# Questions and answers on a nanobody for a rhodanese-related sulfurtransferase

Q: What stands out at this site?

A: A lysine, positively charged, at the edge of a largely greasy helical surface. The target is the rhodanese-related sulfurtransferase from Thermophagus xiamenensis, possibly one domain of it. The binder is a nanobody.

Target sequence: MRNYLLLLFLIFPCLTLYAQGNLTAKQFSLFMDTCKNVVVIDVRNKEEFLEERIPGAISCENKDALFQVTDTIDKQQPILVYCNMGNRSKSALELLKNKGFKNIYQLKKGFVEWRRKGYPIVQN

Starting binder sequence: QVQLQESGGGLVQAGGSLRLSCAASAAISSFDAVGWYRQAPGKERAAAAAATRDGFTAAADSVKGRFTISRDNAKNTVYLQMNSLKPEDTAVYYCAARGLNSPRYEYWGQGTQVTVSS

Here is the predicted structure of the unmutated complex.
Amino acid sequence: MRNYLLLLFLIFPCLTLYAQGNLTAKQFSLFMDTCKNVVVIDVRNKEEFLEERIPGAISCENKDALFQVTDTIDKQQPILVYCNMGNRSKSALELLKNKGFKNIYQLKKGFVEWRRKGYPIVQN
Amino acid sequence: QVQLQESGGGLVQAGGSLRLSCAASAAISSFDAVGWYRQAPGKERAAAAAATRDGFTAAADSVKGRFTISRDNAKNTVYLQMNSLKPEDTAVYYCAARGLNSPRYEYWGQGTQVTVSS
Repeated sequence: MRNYLLLLFLIFPCLTLYAQGNLTAKQFSLFMDTCKNVVVIDVRNKEEFLEERIPGAISCENKDALFQVTDTIDKQQPILVYCNMGNRSKSALELLKNKGFKNIYQLKKGFVEWRRKGYPIVQN
Repeated sequence: QVQLQESGGGLVQAGGSLRLSCAASAAISSFDAVGWYRQAPGKERAAAAAATRDGFTAAADSVKGRFTISRDNAKNTVYLQMNSLKPEDTAVYYCAARGLNSPRYEYWGQGTQVTVSS
């Protein structure tokens, strides 16, 4: 019930009525720009991350890396996860959900769409 | 080309409320996102609250639960409802908008001063 609040003008910060856990590039970008305490995680392989990435992202190319980073993070802290196309990040969300994280989101259509739409990237 | 004009700023006591308005010269339904930014003296301009065209909203941690962004497409106006105001909320507040398919805020208002007295 709390995730489906009927108070349309009392939308909780960093959450929406549209889709919890699956953000468009527009929403993902707005989230990052507005909420500076978010943790952005890149679950692509390390080579892809080093070539180019979303600004401020942390590389977690496998399950062990993901847990090493997230085990130090408050369960209430927002975590934004992305991969290239959105498939691997969905698996990462399930892992984090099972660890008790409450505010976890993925980038719909992944880094490919983010780059194609001209959102900020870091290269090299 | 696109003009944004803020109004509704002023002096208010801590714990009070204030509503800012941002009138746009173009249809706000055509913007990908709208937002409110603020800048205190000697500080960097920082986001307070923002909304995408499809209704997704976000707010900075410092104002969560106190500030609510909304819009009235018929009046072509974006609002910021500010409740439980604190002296730390004292700043110039700027309305900003992202154009259609733009990843960046392109349009900025002149700003309106909000002063919260202790």

Q: How does the starting binder meet it?

A: The lysine is the target's Lys26, and the binder's Asp32, in CDR1, forms a salt bridge with it. In CDR2, Phe56 covers the target's Leu23, Gln27, Leu30 and Phe31. In CDR3, Arg98 pairs with the target's Asp33, while Pro103 rests against Gly118 and Tyr119.

Q: How far can the answers be trusted?

A: Structures and outcomes alike are computed, and no experiment has checked any of them. Each variant is compared with the parent sequence, meaning the best design so far.

## 1. Positions 57 and 58, CDR2

Q: What's the likely effect of isoleucine in place of Thr57 together with leucine in place of Ala58?

A: Likely a loss in binding, so the parent sequence stays. Ala58 touches the target's Thr34; Leu58 reaches Leu30 and Phe31 as well. Residue 57 has no steady contact either way. Meanwhile the binder's Thr52 loses Gln27 and Leu30, and Asp54 loses its hydrogen bond to Gln27. Perhaps the bulk of leucine costs more at its neighbours than it earns.

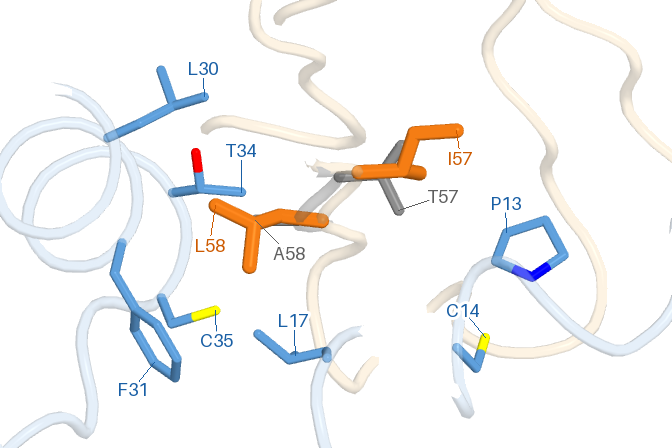
Leucine in place of Ala58 and isoleucine in place of Thr57, near the target's Leu30, Phe31 and Thr34 (old side chains gray, new ones orange, target residues blue). Each close-up shows one of several predicted models, with close polar atoms joined by dashes; the text goes by what most predictions agree on, which may be fewer bonds.

## 2. Positions 56 and 98, CDR2 and CDR3

Q: Is binding lost with isoleucine in place of Phe56 and glycine in place of Arg98?

A: Yes, binding is predicted to decline sharply, and neither change is kept. Phe56 covers Leu23, Gln27, Leu30 and Phe31 on the target, and Arg98 bonds to Ser29 and Asp33. The model finds no dependable placement for the variant, so its new contacts can't be read. A likely factor is that isoleucine offers less surface than phenylalanine to this greasy patch.

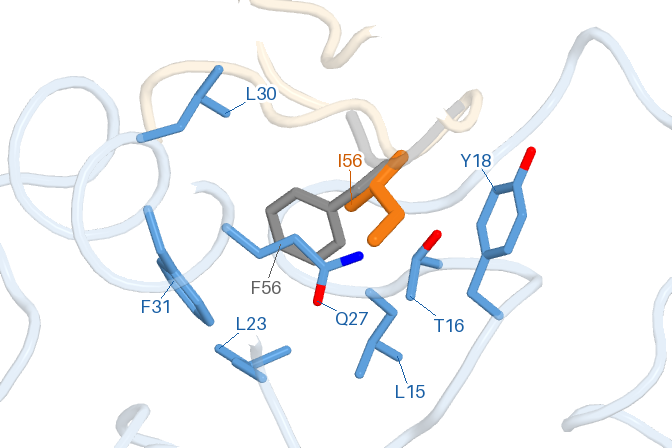
Isoleucine in place of Phe56, laid onto the earlier design's pose, with the target's Leu23, Gln27, Leu30 and Phe31.

## 3. Positions 58 and 103, CDR2 and CDR3

Q: We would like to know, if possible, whether the variant with valine in place of Ala58 and threonine in place of Pro103 should be considered a downgrade from the parent sequence.

A: No, an upgrade by prediction, and both changes carry forward. Val58 keeps Thr34 and adds the target's Phe31. Thr103 keeps Tyr119 but gives up Gly118. Elsewhere the binder's Ala33 gains Leu30, while Thr52 and Phe56 lose it. The extra greasy surface of valine beside Phe31 may help, though the two changes aren't separated.

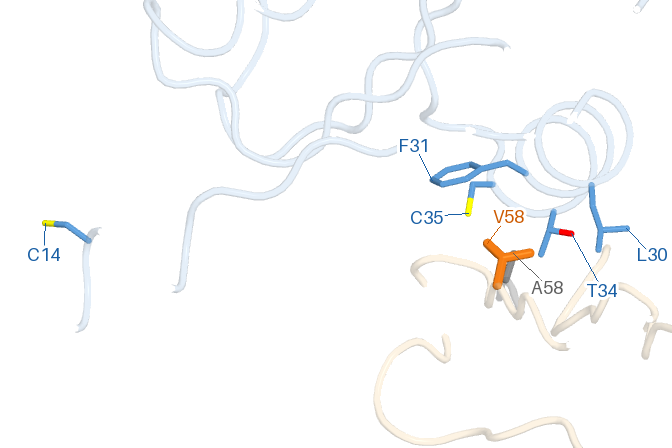
Valine in place of Ala58, near the target's Leu30, Phe31 and Thr34.

## 4. Positions 31, 34 and 56, CDR1 and CDR2

Q: Should I expect leucine in place of Phe31, asparagine in place of Val34 and tryptophan in place of Phe56, all in the binder, to leave binding to the target intact, or change it?

A: Change it, for the better, the model predicts; all three join the parent sequence. Trp56 holds Leu23, Gln27 and the target's Phe31, and adds Leu30. Binder residues 31 and 34 touch nothing steadily before or after. Two contacts with Gln27 disappear, from Thr52 and Asp54. The larger aromatic surface of tryptophan is a plausible source of the gain, but the other two changes can't be ruled out.

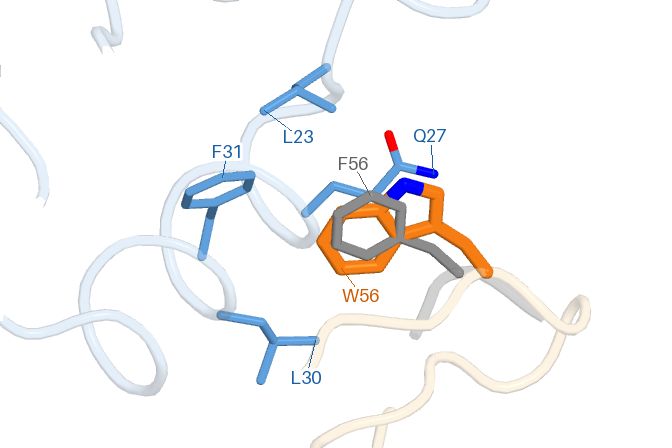
Tryptophan in place of Phe56, with the target's Leu23, Gln27, Leu30 and Phe31.

## 5. Positions 33, 51 and 104, all three CDRs

Q: State how glutamate in place of Ala33, lysine in place of Ala51 and tyrosine in place of Arg104 alter the interaction between the binder and the target.

A: The interaction is diminished, and by a large predicted margin; the parent sequence stands. Ala33 sits against the target's Leu30, Ala51 only brushes it, and Arg104 grazes Pro120. The modelled complex is too uncertain to show what replaces them. Setting charged side chains near greasy Leu30 is a reasonable suspect.

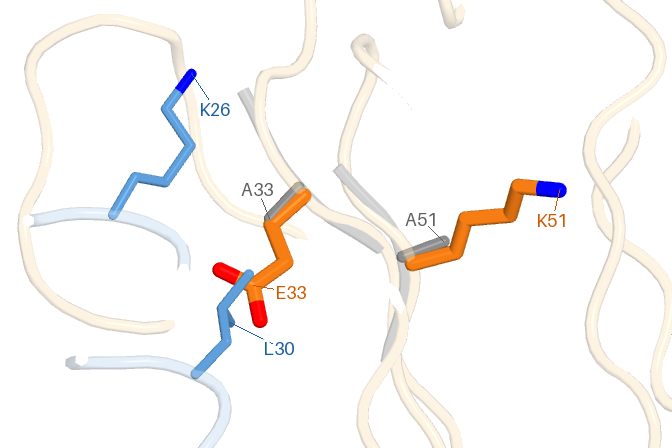
Glutamate in place of Ala33 and lysine in place of Ala51, laid onto the earlier design's pose, with the target's Lys26 and Leu30.

## 6. Positions 32 and 103, CDR1 and CDR3

Q: What's the likely effect of asparagine in place of Asp32 and glutamine in place of Thr103?

A: Likely a large loss in binding, and both changes are dropped. Asp32 contacts Lys26 and forms a salt bridge with it; Thr103 rests on the target's Tyr119. No trustworthy arrangement emerges for the variant. Asparagine is neutral, so it can't offer Lys26 a charge partner, which may explain part of the fall.

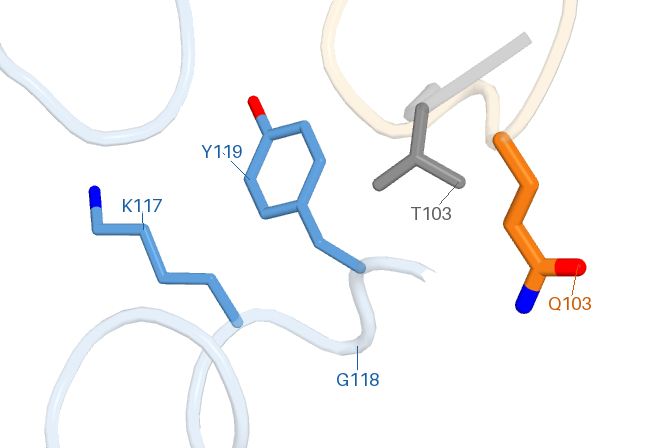
Glutamine in place of Thr103, laid onto the earlier design's pose, with the target's Lys117, Gly118 and Tyr119.

## 7. Positions 51, 52 and 105, CDR2 and CDR3

Q: Is binding lost with serine in place of Ala51, Thr52 and Tyr105?

A: Yes, binding declines heavily in the prediction, and the parent sequence is unchanged. Ser51 still just skims Leu30, and Ser52 still touches Lys26, as their predecessors do. Tyr105 is different: it lies against Leu30, and Ser105 makes no steady contact. The binder's Ala50 loses Leu30 too. Serine is probably too small and polar to stand in for the tyrosine ring.

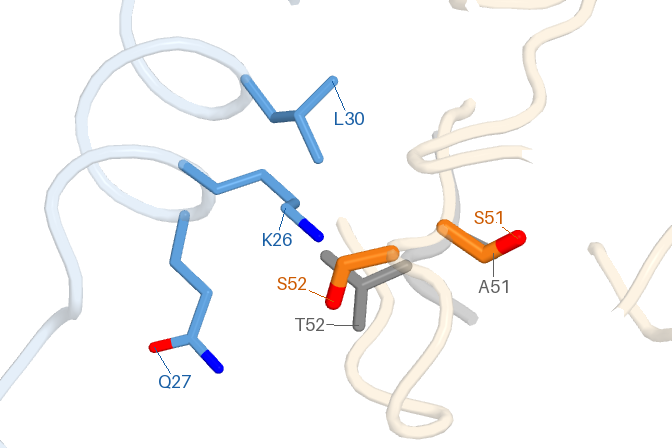
Serine in place of Thr52 and Ala51, near the target's Lys26, Gln27 and Leu30.

## 8. Positions 32, 51 and 98, all three CDRs

Q: We would like to know, if possible, whether the variant with asparagine in place of Asp32, valine in place of Ala51 and proline in place of Arg98 should be considered a downgrade from the parent sequence.

A: Yes, a downgrade, and a large one by prediction; nothing is carried forward. The binder settles in a different pose. Asn32 and Val51 have no steady contact, and Pro98 only skims the target's Arg116, where Arg98 had held Ser29, Leu30 and Asp33. Loss of the negative charge facing Lys26 may contribute, but the shifted pose blurs any residue-by-residue account.

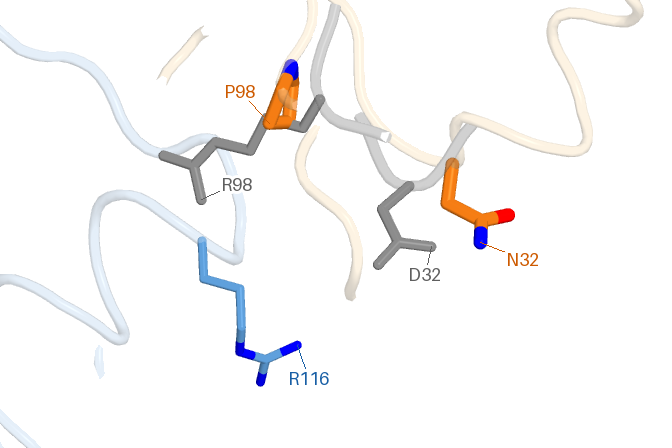
Proline in place of Arg98 and asparagine in place of Asp32, with the old binder laid onto the new pose and the target's Arg116 drawn.

## 9. Positions 33, 56 and 103, all three CDRs

Q: Should I expect phenylalanine in place of Ala33, threonine in place of Trp56 and isoleucine in place of Thr103 to leave binding to the target intact, or change it?

A: Change it, much for the worse, according to the model, so the parent sequence remains. Ala33 sits on Leu30, Trp56 spans Leu23, Gln27, Leu30 and Phe31, and Thr103 meets Tyr119. The variant's own contacts are too unsure to report. Replacing a broad aromatic with small, polar threonine likely uncovers greasy surface.

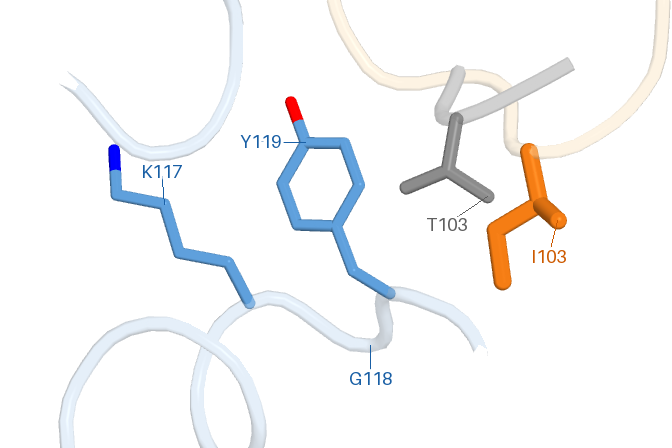
Isoleucine in place of Thr103, laid onto the earlier design's pose, with the target's Lys117, Gly118 and Tyr119.

## 10. Positions 56 and 105, CDR2 and CDR3

Q: State how tyrosine in place of Trp56 and serine in place of Tyr105 alter the interaction between the binder and the target.

A: The interaction is strongly diminished in the prediction, and both changes are set aside. Tyr56 keeps Leu23 and Gln27 but loses Leu30 and the target's Phe31. Ser105 loses Leu30 as well. Asp54 regains a hydrogen bond to Gln27 and Val58 reaches Leu30, yet the ranking still falls far. Less aromatic surface over the greasy patch is the likely reason, with the two changes' shares unknown.

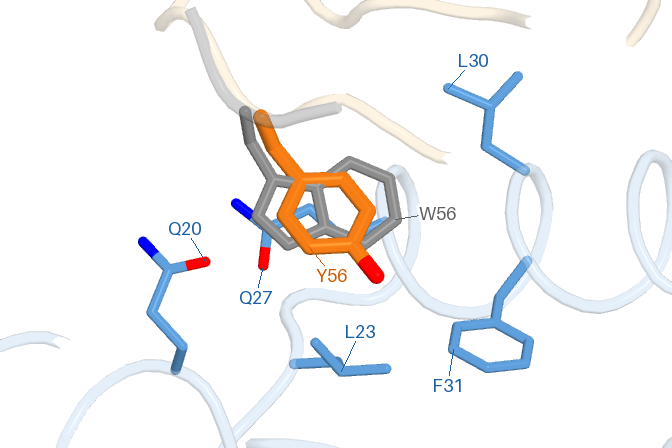
Tyrosine in place of Trp56, near the target's Leu23, Gln27, Leu30 and Phe31.

## 11. Positions 50, 56 and 103, CDR2 and CDR3

Q: What's the likely effect of histidine in place of Ala50, isoleucine in place of Trp56 and tryptophan in place of Thr103?

A: Likely a large loss in binding; the parent sequence holds. Ala50 touches Leu30, Trp56 covers four target residues, and Thr103 meets Tyr119. How the variant would sit is left unresolved. Isoleucine is smaller than tryptophan and not aromatic, so poorer cover at position 56 may be involved.

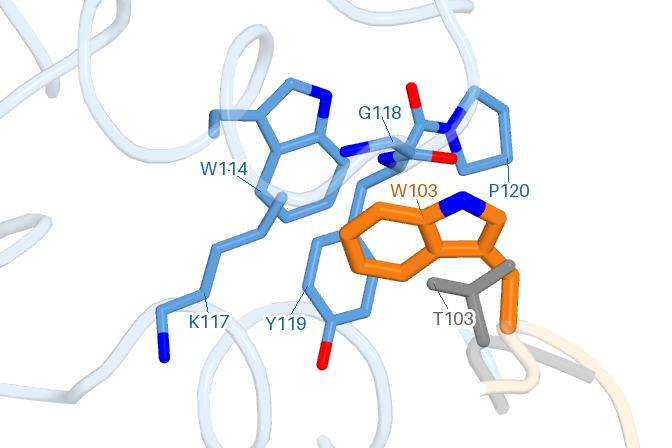
Tryptophan in place of Thr103, laid onto the earlier design's pose, with the target's Lys117, Gly118 and Tyr119.

## 12. Positions 52 and 98, CDR2 and CDR3

Q: Is binding lost with aspartate in place of Thr52 and isoleucine in place of Arg98?

A: No, it's gained, by prediction, and both changes enter the parent sequence. Thr52 touches Lys26; Asp52 instead hydrogen-bonds to Gln27. Arg98 gives up Ser29 and its salt bridge with Asp33, and Ile98 merely brushes Leu30. The binder's Tyr37 now hydrogen-bonds to Asp33, and its Arg53 no longer crowds Lys26. Relief of that like-charge repulsion may help, but the contacts don't fully explain the gain.

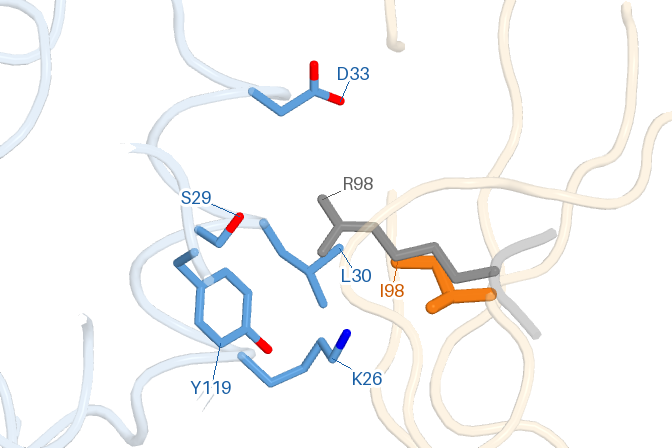
Isoleucine in place of Arg98, near the target's Ser29, Leu30 and Asp33.

## 13. Positions 32, 98 and 103, CDR1 and CDR3

Q: We would like to know, if possible, whether the variant with asparagine in place of Asp32, leucine in place of Ile98 and tyrosine in place of Thr103 should be considered a downgrade from the parent sequence.

A: Yes, a predicted downgrade, and none of the three is adopted. Asn32 still touches Lys26 and hydrogen-bonds to it through its backbone, but the salt bridge is gone. Leu98 brushes Leu30 much as Ile98 does. Tyr103 adds Gly118 to Tyr119, while Ala50 and Tyr105 lose Leu30. The missing charge opposite Lys26 may outweigh the added contact.

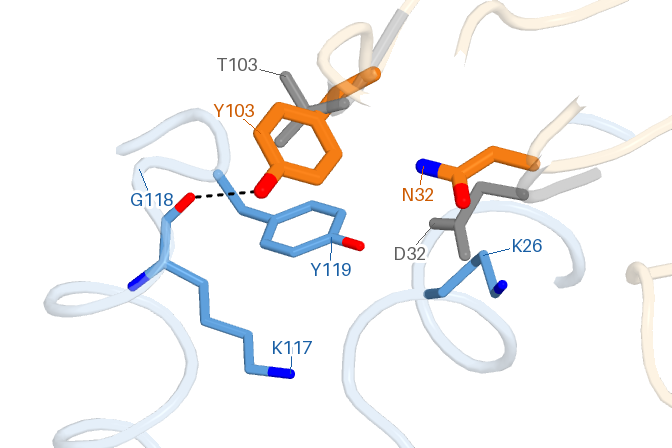
Tyrosine in place of Thr103 and asparagine in place of Asp32, near the target's Lys26, Gly118 and Tyr119.

## 14. Positions 52 and 103, CDR2 and CDR3

Q: Should I expect alanine in place of Asp52 and valine in place of Thr103 to leave binding to the target intact, or change it?

A: Leave it about intact, the model suggests; the parent sequence is retained. Ala52 loses the hydrogen bond to Gln27 and only skims Lys26, Gln27 and Leu30. Val103 keeps Tyr119 and adds Gly118. Asp54 picks up a hydrogen bond to Gln27, which may offset the one lost at position 52.

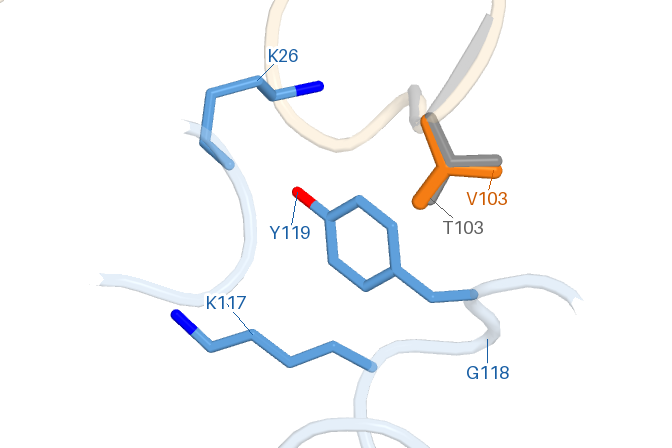
Valine in place of Thr103, near the target's Lys117, Gly118 and Tyr119.

## 15. Positions 32 and 58, CDR1 and CDR2

Q: State how glutamate in place of Asp32 and alanine in place of Val58 alter the interaction between the binder and the target.

A: The interaction is diminished, on prediction, and the parent sequence stays. Glu32 keeps the salt bridge with Lys26 but not the close packing. Ala58 keeps Thr34 and loses the target's Phe31. Alanine's smaller greasy surface may account for some of the decline, though the change at 32 is not separated from it.

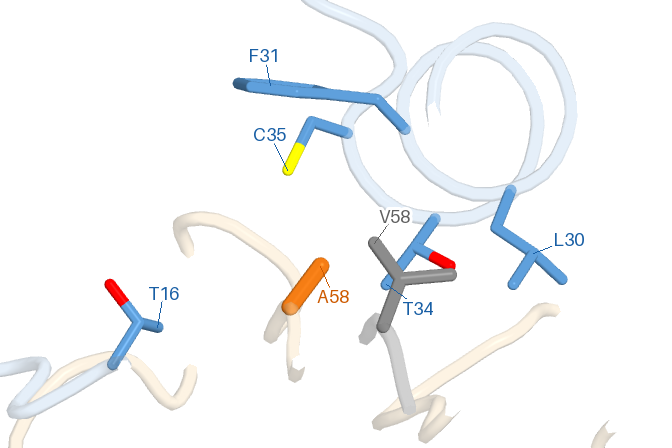
Alanine in place of Val58, near the target's Leu30, Phe31 and Thr34.

## The best design

Q: Which design ends up best?

A: The parent sequence as it stood after variant 12. It differs from the start by Leu31, Asn34, Asp52, Trp56, Val58, Ile98 and Thr103, and is predicted to be far better than the start.

Final binder sequence: QVQLQESGGGLVQAGGSLRLSCAASAAISSLDANGWYRQAPGKERAAAAAADRDGWTVAADSVKGRFTISRDNAKNTVYLQMNSLKPEDTAVYYCAAIGLNSTRYEYWGQGTQVTVSS

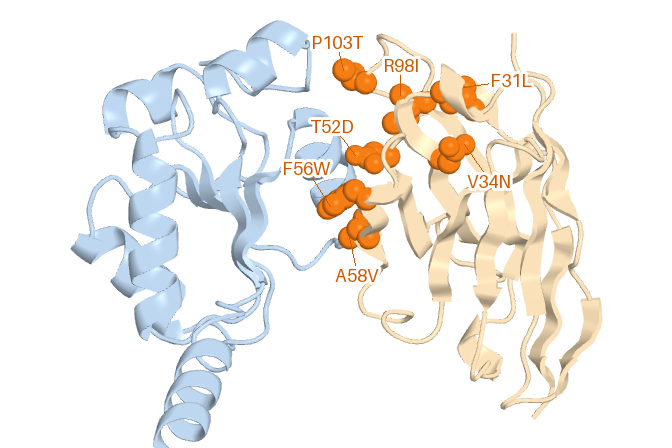
The whole final complex, target pale blue and binder pale orange, with the side chains that differ from the start as orange spheres.

## What this target wants from a binder

Q: Which positions carry the interface, and what does each need?

A: The predictions favor a broad aromatic at position 56, best as tryptophan, over Leu23, Gln27, Leu30 and Phe31. Smaller replacements there always come with large predicted losses, though always alongside other changes. Tyr105 supports the same patch, and both variants that put serine there fall far. At position 58, valine looks better suited than alanine or leucine. At position 32, aspartate facing Lys26 is favored: asparagine and glutamate both appear only in variants that rank lower.

Q: What should be avoided?

A: Charge or bulk at positions 33, 50 and 51, close to Leu30, is best treated with caution, since the variants carrying it rank far lower, if never in isolation. Arg98's salt bridge with Asp33 seems dispensable when isoleucine replaces it alongside Asp52, but glycine and proline there accompany large losses. Position 52 tolerates aspartate or alanine. Position 103 is harder to read: threonine serves well and valine looks comparable, while glutamine, isoleucine, tryptophan and tyrosine appear only in poorer combinations.